The binder covers a largely hydrophobic patch of β-strands on subunit epsilon of the F0F1 ATP synthase from Micrococcales, together with a charged loop at its edge. The binder is a nanobody of 125 residues, numbered sequentially along the chain rather than by an antibody scheme.

Target sequence: MAAVLNVEVVSRESVVWQGEAKYVRARTAAGDIGVMAGHQPTLALLSEDGELVIDPVDGERKTARLHEGFLTVSNNRVVIAAKSADI

Starting nanobody: QVQLVESGGGVVQPGRSLRLSCAASGSTSNIFLMGWYRQAPGKQRELVASILISTGLTNYADSVKGRFTISRDNSKNTMYLQMNSLKPEDTAVYYCYAYTFYRRSGVRVDIDSYWGQGTQVTVSS

In silico complex, binder last:
């Protein structure tokens, strides 16, 4: 039995992605952050331009470019909100 | 619109302390997180600290961990940065910033950022 992340990625225009994931990586103001289940509570600011990588529980790796925003993690729930995203 | 005004900067000797304040005014109800960036001459802006309003969860740059503390007055729209054990490397203009975040009906979100004008901190003997 493997714990998973519950992920929501939103932008001004739409929900970019939502689902269960094994892994999320994002470019923050302090560098890249990688998140897996069990990750401690975290607040990070997204860079002005950076790659987001998601490994869904089911399906192929997803990538996007995010432009300013934030990422929060708590209790395996990941919320990523960006001013804009390019898929 | 959100307006942010910093105060508390100044000139101090190494090893001393300063406390910065950031007062938010205007349409503050949707402020989701606040924090501090700093910029030294000729350098890129560097994240210093941030705080999530709803939970108080904080984040610090490695260079300031253990020396700086971000906090917020729950009864006011004021955020603080306590800066202890100051070093010459901490010399910079310190900017307060905020993100507002609001979910509209459906899938749309409003997310915006706001910046103060900055307050100078100089650490020198």
């Amino acid at each position: 039995m493997a714990a998973v992340l519950n992920v929501e990625v939103v932008s001004r225009e739409s929900v970019v992605w939502q689902g269960e994931a094994k892994y999320v990586r994002a470019r923050t103001a302090a560098g890249d952050i990688g998140v897996m289940a069990g990750h401690q509570p975290t607040l990070a600011l997204l860079s002005e331009d950076g790659e987001l990588v998601i490994d869904p529980v089911d399906g192929e790796r997803k990538t996007a470019r995010l432009h300013e925003g934030f990422l929060t993690v708590s209790n395996n729930r990941v919320v990523i909100a960006a001013k804009s995203a390019d898929i | 619109q959100v307006q942010l005004v910093e105060s508390g900067g100044g000139v101090v000797q190494p090893g001393r302390s300063l406390r910065l304040s950031c007062a938010a005014s205007g349409s503050t109800s949707n402020i989701f997180l606040m924090g501090w960036y700093r910029q030294a001459p000729g350098k890129q802006r560097e994240l210093v600290a941030s705080i999530l309003i709803s939970t108080g969860l904080t984040n610090y740059a490695d260079s300031v961990k253990g020396r700086f503390t971000i906090s917020r007055d729950n009864s006011k729209n004021t955020m603080y940065l306590q800066m202890n054990s100051l070093k010459p490397e901490d010399t910079a203009v310190y900017y307060c910033y905020a993100y507002t975040f609001y979910r509209r009906s459906g899938v749309r979100v409003d997310i915006d950022s706001y910046w103060g004008q900055g307050t100078q901190v100089t650490v020198s003997s």

In the starting complex, CDR1 and CDR3 surround target F70, while CDR2 lies along target P41, T42 and L43. CDR3 also reaches target V10 and A81 and makes polar contacts with target E8, R12 and K83. All structures and outcomes described here come from modelling and have not been checked by experiment.

## Variant 1: F101Y and V107I

Combining F101Y and V107I in CDR3 reduces predicted binding relative to the starting design. Binder F101 lies against target V10, F70 and A81; tyrosine keeps the last two contacts but loses V10. Isoleucine at 107 touches target V15, as valine did. The added hydroxyl may suit the nonpolar site poorly, although the two mutations cannot be judged separately. Neither is kept.

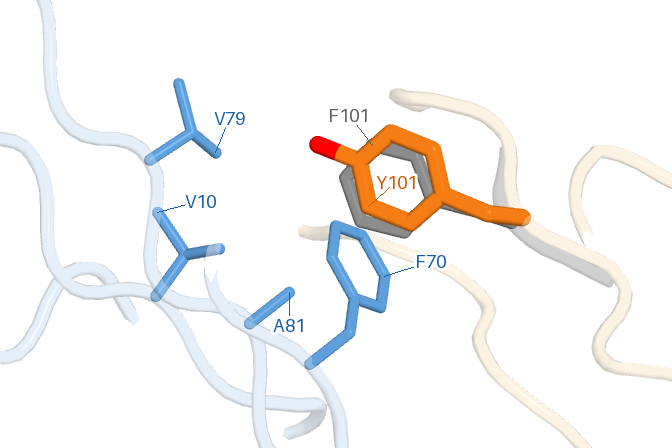
F101Y is shown with target V10, F70, V79 and A81, with the old side chain in gray, the new one in orange and target residues in blue. The close-ups each come from a single predicted structure, whose polar contacts are dashed; the text goes by what most predictions agree on, which may be fewer bonds.

## Variant 2: Y99F and S113D

With Y99F and S113D, both in CDR3, the modelled interaction gets stronger. Binder Y99 touches target L45 and G69 and hydrogen-bonds to the G69 backbone. Phenylalanine gives up that bond and the L45 contact, and settles against target G69, F70 and A81. At 113, aspartate turns a hydrogen bond with target K83 into a salt bridge. Nearby contacts rearrange, with binder Y97 reaching target F70 as binder F32 and F101 leave it.

A nonpolar ring on a nonpolar surface and an acid beside a lysine are both plausible gains, but their shares are unknown. Both mutations are carried forward, making this the best design so far.

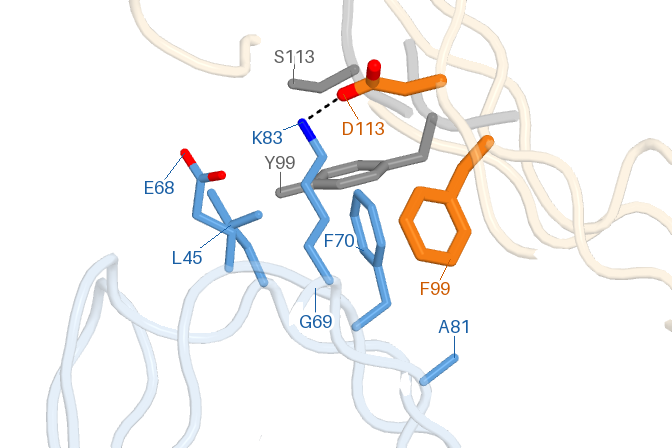
Y99F and S113D are shown with target L45, E68, G69, F70, A81 and K83.

## Variant 3: D110W and I111P

The CDR3 pair D110W and I111P is computed to be unfavorable. Binder D110 only grazes target R12, whereas tryptophan spreads over target V10, S14 and V15. In the best design so far, binder I111 nestles among target V10, S11, R12 and A81, and its backbone pairs with that of R12. Proline, which has no amide hydrogen to donate, loses this pairing.

Backbone hydrogen bonds from binder V107 to target V15 and from binder V109 to target E13 also disappear. Together the mutations seem to disturb the strand-like alignment of CDR3 with the target, at a cost the new packing does not repay. Both are discarded.

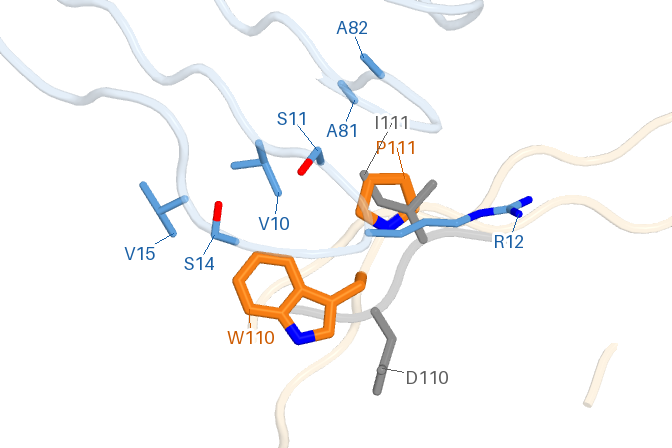
D110W and I111P are shown with target V10, S11, R12, S14, V15, A81 and A82.

## Variant 4: I111L

I111L improves predicted binding. Leucine touches the same target residues as isoleucine, V10, S11, R12 and A81, and preserves the backbone hydrogen bonds to R12. Elsewhere, binder D113 loses some packing against target K83. These contacts do not explain the gain, though moving the side-chain branch one carbon farther from the backbone may give a more comfortable fit. L111 becomes part of the best design so far.

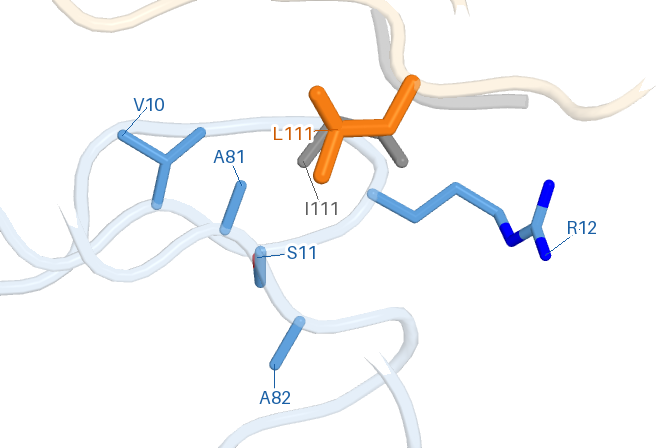
I111L is shown with target V10, S11, R12, A81 and A82.

## Variant 5: L111S

Predicted binding falls sharply with L111S. Serine still hydrogen-bonds to the backbone of target R12, but all of leucine's packing against target V10, S11, R12 and A81 is gone. Binder F99 also loses contact with target F70. Hydrogen bonding alone appears insufficient at a site that has room for a larger, nonpolar side chain. Leucine stays.

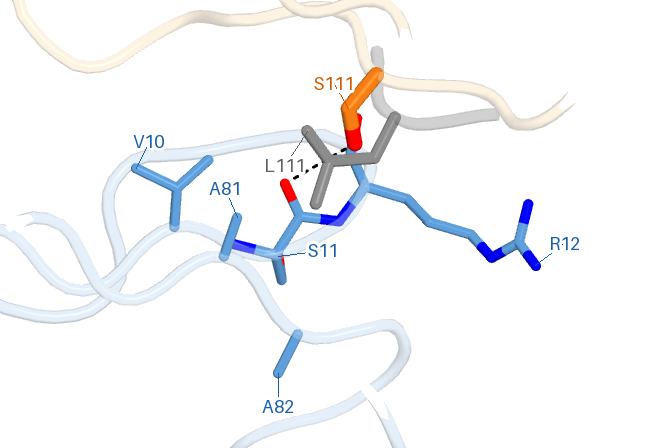
L111S is shown with target V10, S11, R12, A81 and A82.

## Variant 6: Y97F

Y97F, at the base of CDR3, is computed to be strongly unfavorable. Binder Y97 rests against target F70, and without its hydroxyl the nanobody can no longer be placed reliably on the target. The known contacts offer no explanation, since phenylalanine retains the ring. Removing a tyrosine hydroxyl evidently has to be judged position by position, and Y97 is retained.

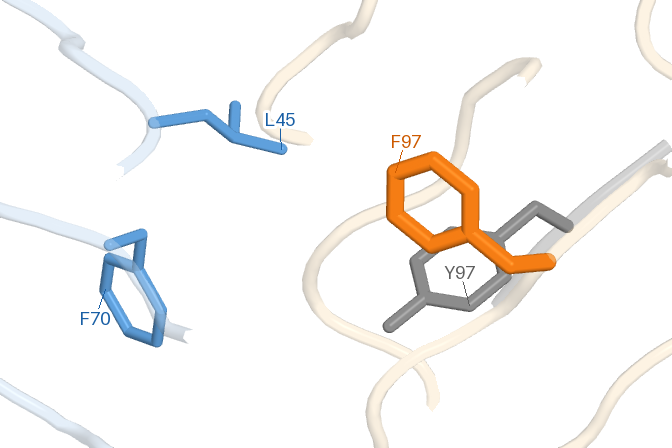
Y97F is shown with target L45 and F70.

## Variant 7: R108D

The modelled interaction gets weaker with R108D. This CDR3 arginine makes only glancing contact with target E13 and S14, and aspartate just brushes E13. Binder V107 gains a contact with target V15. Charge is a likely cause of the decline, because the mutation puts an acid in place of a base near a target glutamate, and electrostatic forces act without close packing. The mutation is dropped.

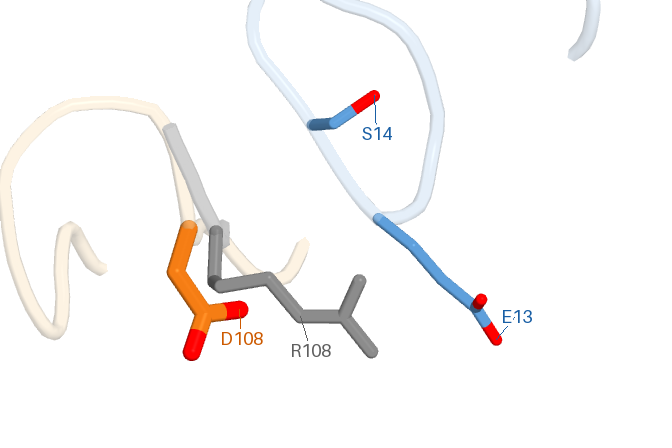
R108D is shown with target E13 and S14.

## Variant 8: S50R and I51R

Introducing S50R and I51R into CDR2 greatly reduces predicted binding. Both original residues lie at the very limit of contact with target L43. The variant yields no dependable model of the complex, so the arginines cannot be assigned contacts. Long, charged side chains may be hard to accommodate beside this hydrophobic surface, but the pair alone does not show which is responsible. Neither is adopted.

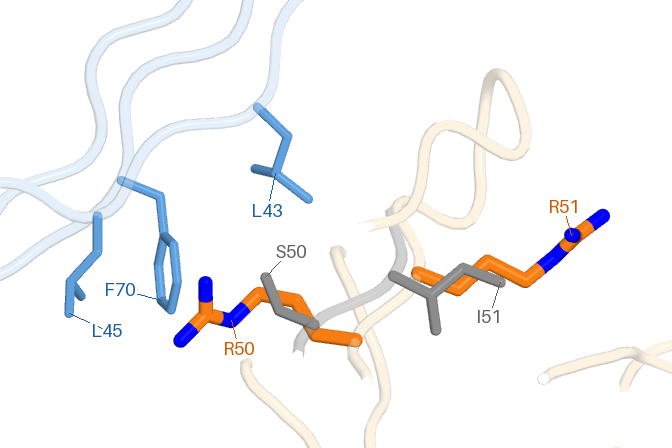
S50R and I51R are shown with target L43, L45 and F70.

## Variant 9: V107S

V107S leaves predicted binding essentially unchanged. In the best design so far, binder V107 engages target V15 through a hydrogen bond between their backbones, and serine makes the same bond. A main-chain contact can survive a change from a nonpolar to a polar side chain, which probably explains the tolerance. With no gain from serine, valine remains.

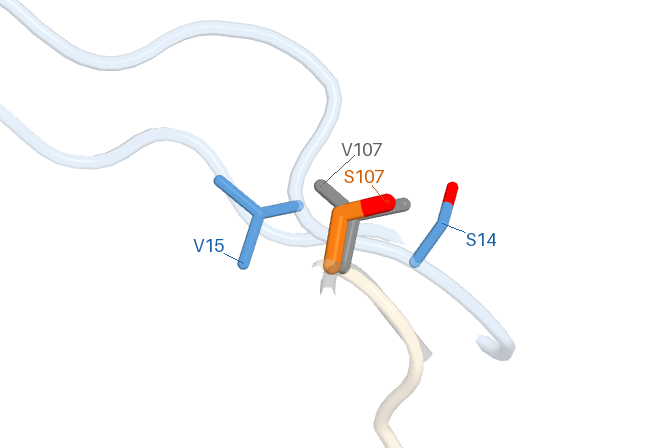
V107S is shown with target S14 and V15.

## Variant 10: L33W

In CDR1, L33W makes the modelled interaction much weaker. Binder L33 sits against target L43 and F70, in the middle of the hydrophobic patch. With tryptophan, the position of the nanobody becomes uncertain. The indole ring is presumably too large for this space, even though its chemistry suits the neighbors. The best design so far is unchanged.

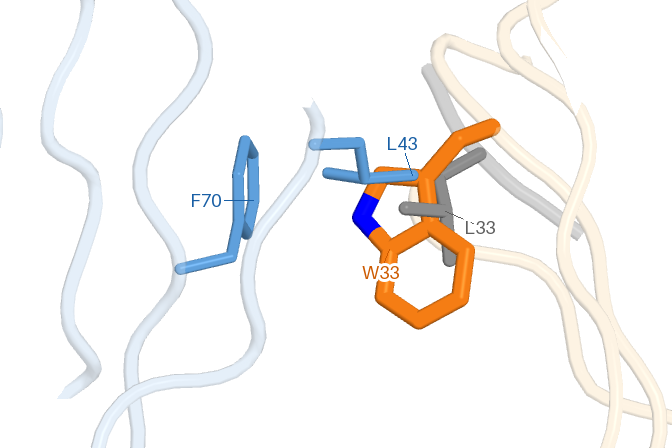
L33W is shown with target L43 and F70.

## Variant 11: L52R and R103Y

Together, L52R in CDR2 and R103Y in CDR3 are computed to be highly unfavorable. Binder L52 contacts target T72, while arginine lies against target L43 instead. Tyrosine at 103 exchanges the salt bridge with target E8 for a hydrogen bond and packing against target E8, V10 and V15. Binder L33 loses target L43, and binder L111 gains target A82 and K83 but loses its backbone pairing with R12.

The broken charge pair, the new charge beside a leucine and the shift in CDR3 could each contribute. Both mutations are rejected.

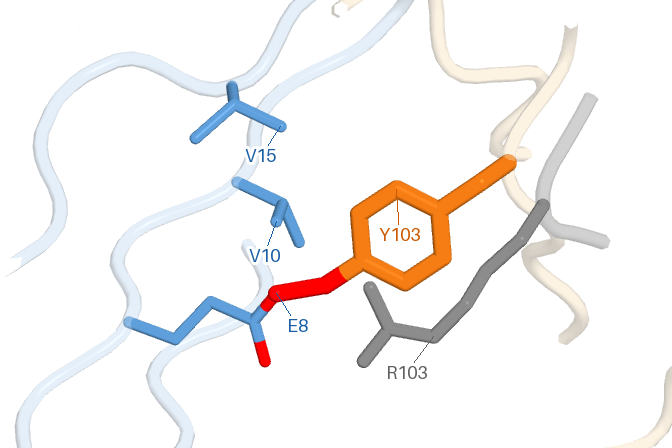
R103Y is shown with target E8, V10 and V15.

## Variant 12: V107N

With V107N, the modelled interaction is about as strong as before. Asparagine preserves the backbone hydrogen bond to target V15 and adds some packing against that residue, without a clear benefit. As with serine, the main chain seems to do the useful work at this position. Valine is again retained.

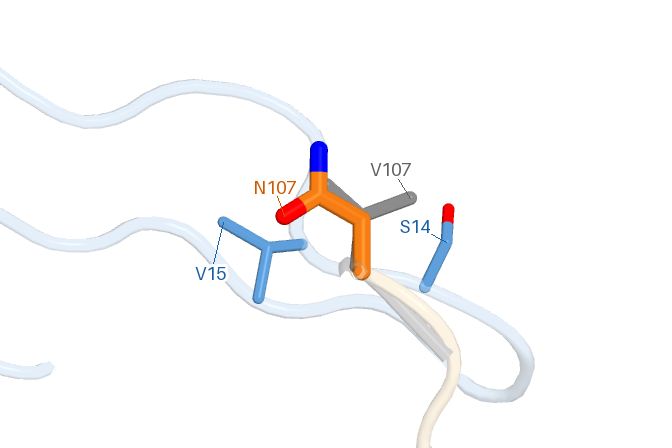
V107N is shown with target S14 and V15.

## Variant 13: F99A and V107I

A large drop in predicted binding follows F99A and V107I. Before the change, binder F99 covers target F70 and A81, and binder V107 pairs with the backbone of target V15. Afterward, the complex is too uncertain for its contacts to be interpreted. Loss of the aromatic ring is the likelier cause, given that position 107 accepts serine and asparagine, but isoleucine has not been tested alone there. Neither mutation goes forward.

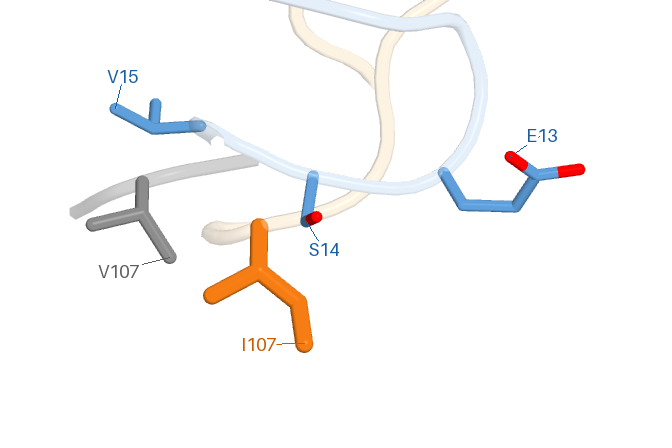
V107I is shown with target E13, S14 and V15.

## Variant 14: S50R

On its own, S50R is computed to be very unfavorable. Binder S50 hardly reaches target L43, yet arginine here again leaves the nanobody without a reliable placement. This mutation is therefore sufficient for a loss like that of variant 8, while the effect of I51R remains unknown. A residue with little contact may still matter because it is small enough to let the surfaces meet. Serine stays.

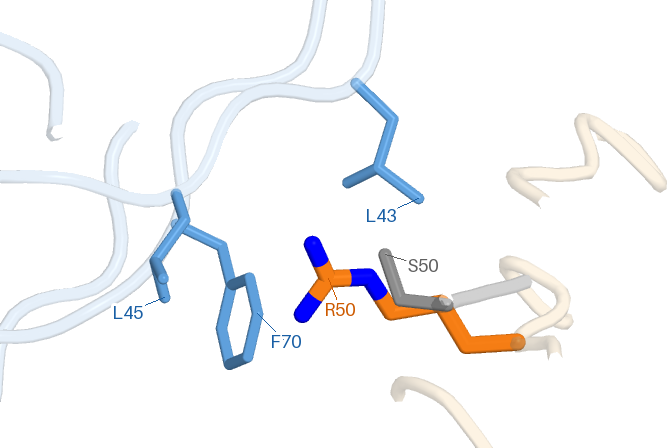
S50R is shown with target L43, L45 and F70.

## Variant 15: N59W

Predicted binding is little changed by N59W in CDR2. Binder N59 touches target L43 and hydrogen-bonds to its backbone. Tryptophan forgoes the bond and extends across target L43, A44 and L45, while binder framework residue L47 gains contact with target F70. The broader packing seems roughly to offset the lost polar interaction, and asparagine is kept.

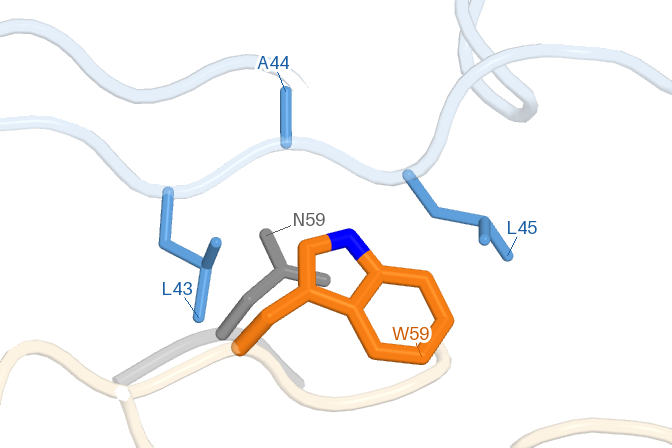
N59W is shown with target L43, A44 and L45.

## Variant 16: L33V

The modelled interaction gets stronger with L33V. Leucine contacts target L43 and F70, and the shorter valine contacts only F70. Its neighbors make up the difference: binder F32 reaches target V79, binder L47 reaches target F70, and binder L57 reaches target L43. A smaller residue may let the surrounding surfaces close together, an interpretation consistent with the result for tryptophan. V33 joins the best design so far.

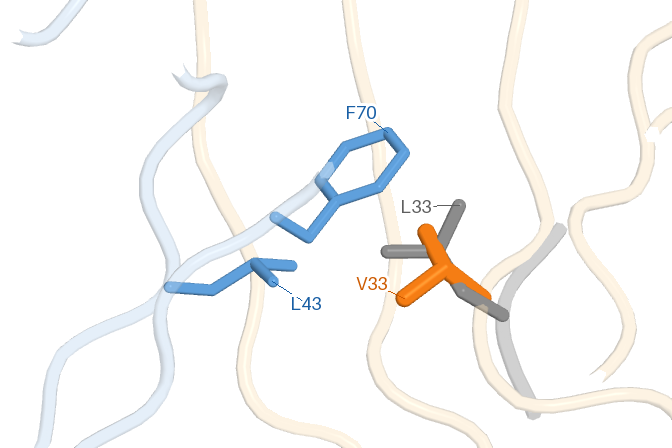
L33V is shown with target L43 and F70.

## Variant 17: L111F

L111F markedly reduces predicted binding. In the best design so far, leucine touches target V10, S11, R12, A81 and A82. Phenylalanine keeps S11, R12 and A82 and reaches K83, but loses V10, A81 and the backbone hydrogen bonds to R12. Farther away, binder F32, L47 and F99 lose contact with target V79, F70 and G69, respectively. The rigid ring apparently cannot occupy leucine's niche and unsettles the wider interface. It is not adopted.

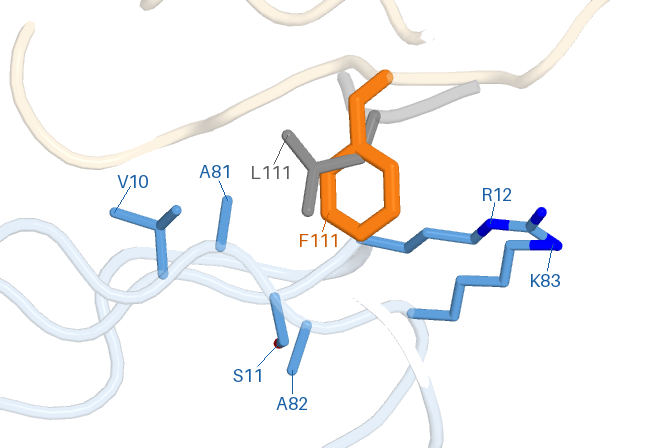
L111F is shown with target V10, S11, R12, A81, A82 and K83.

## Variant 18: L111H

With L111H, the modelled interaction becomes far weaker. Histidine preserves the main-chain bonds to target R12 and adds hydrogen bonds to the backbones of target S11, R12 and A82. Like phenylalanine, however, it lies toward target K83 and misses V10 and A81. Binder L47, F99 and D113 also lose some packing. Extra hydrogen bonds seem a poor substitute for filling the nonpolar site, and leucine is retained.

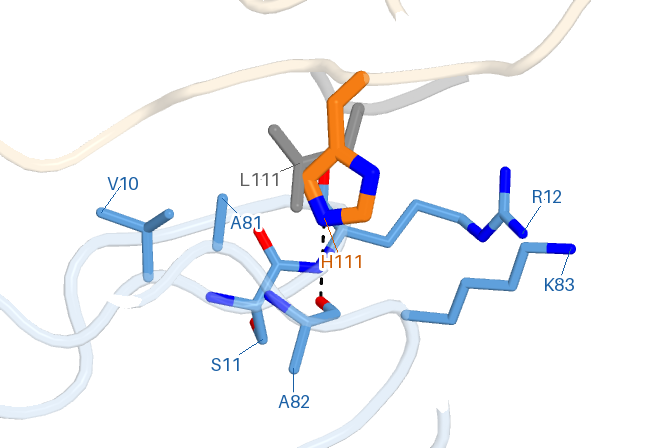
L111H is shown with target V10, S11, R12, A81, A82 and K83.

## The resulting design

The best design overall is variant 16, which carries L33V, Y99F, I111L and S113D. Its predicted binding is much improved over the starting design, and its interface is modelled with confidence.

Final nanobody: QVQLVESGGGVVQPGRSLRLSCAASGSTSNIFVMGWYRQAPGKQRELVASILISTGLTNYADSVKGRFTISRDNSKNTMYLQMNSLKPEDTAVYYCYAFTFYRRSGVRVDLDDYWGQGTQVTVSS

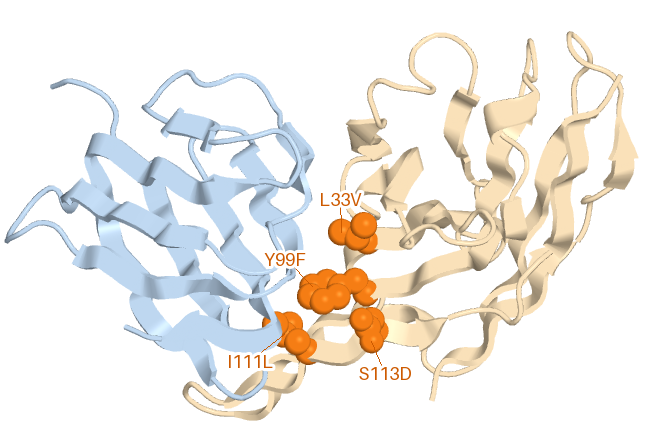
The whole final complex is shown with the target in pale blue, the binder in pale orange and the side chains that differ from the start as orange spheres.

## What the target wants from a binder

The predictions favor closely fitted hydrophobic side chains around target F70, V10 and A81. Binder position 111 does best with leucine, followed by isoleucine; serine, phenylalanine and histidine all miss V10 and A81 and fare much worse. Against target F70, the preferred arrangement has a compact valine at binder position 33, tyrosine at 97 and phenylalanine at 99, with binder F101 nearby on target V10.

At the edge of the patch, the favored design pairs its CDR3 backbone with target R12, E13 and V15 and matches charges: binder R103 with target E8, and binder D112 and D113 with target R12 and K83. The individual worth of these salt bridges is not established. There is some freedom at binder position 107, which accepts serine or asparagine, and at 59, which accepts tryptophan.

The models argue against tryptophan at binder position 33, arginine at 50, an acid at 108 and removal of the hydroxyl at 97. They also suggest caution with changes that break the CDR3 backbone pairing. On this surface, side chains of the right size and shape are expected to help binding more than added bulk or extra hydrogen bonds.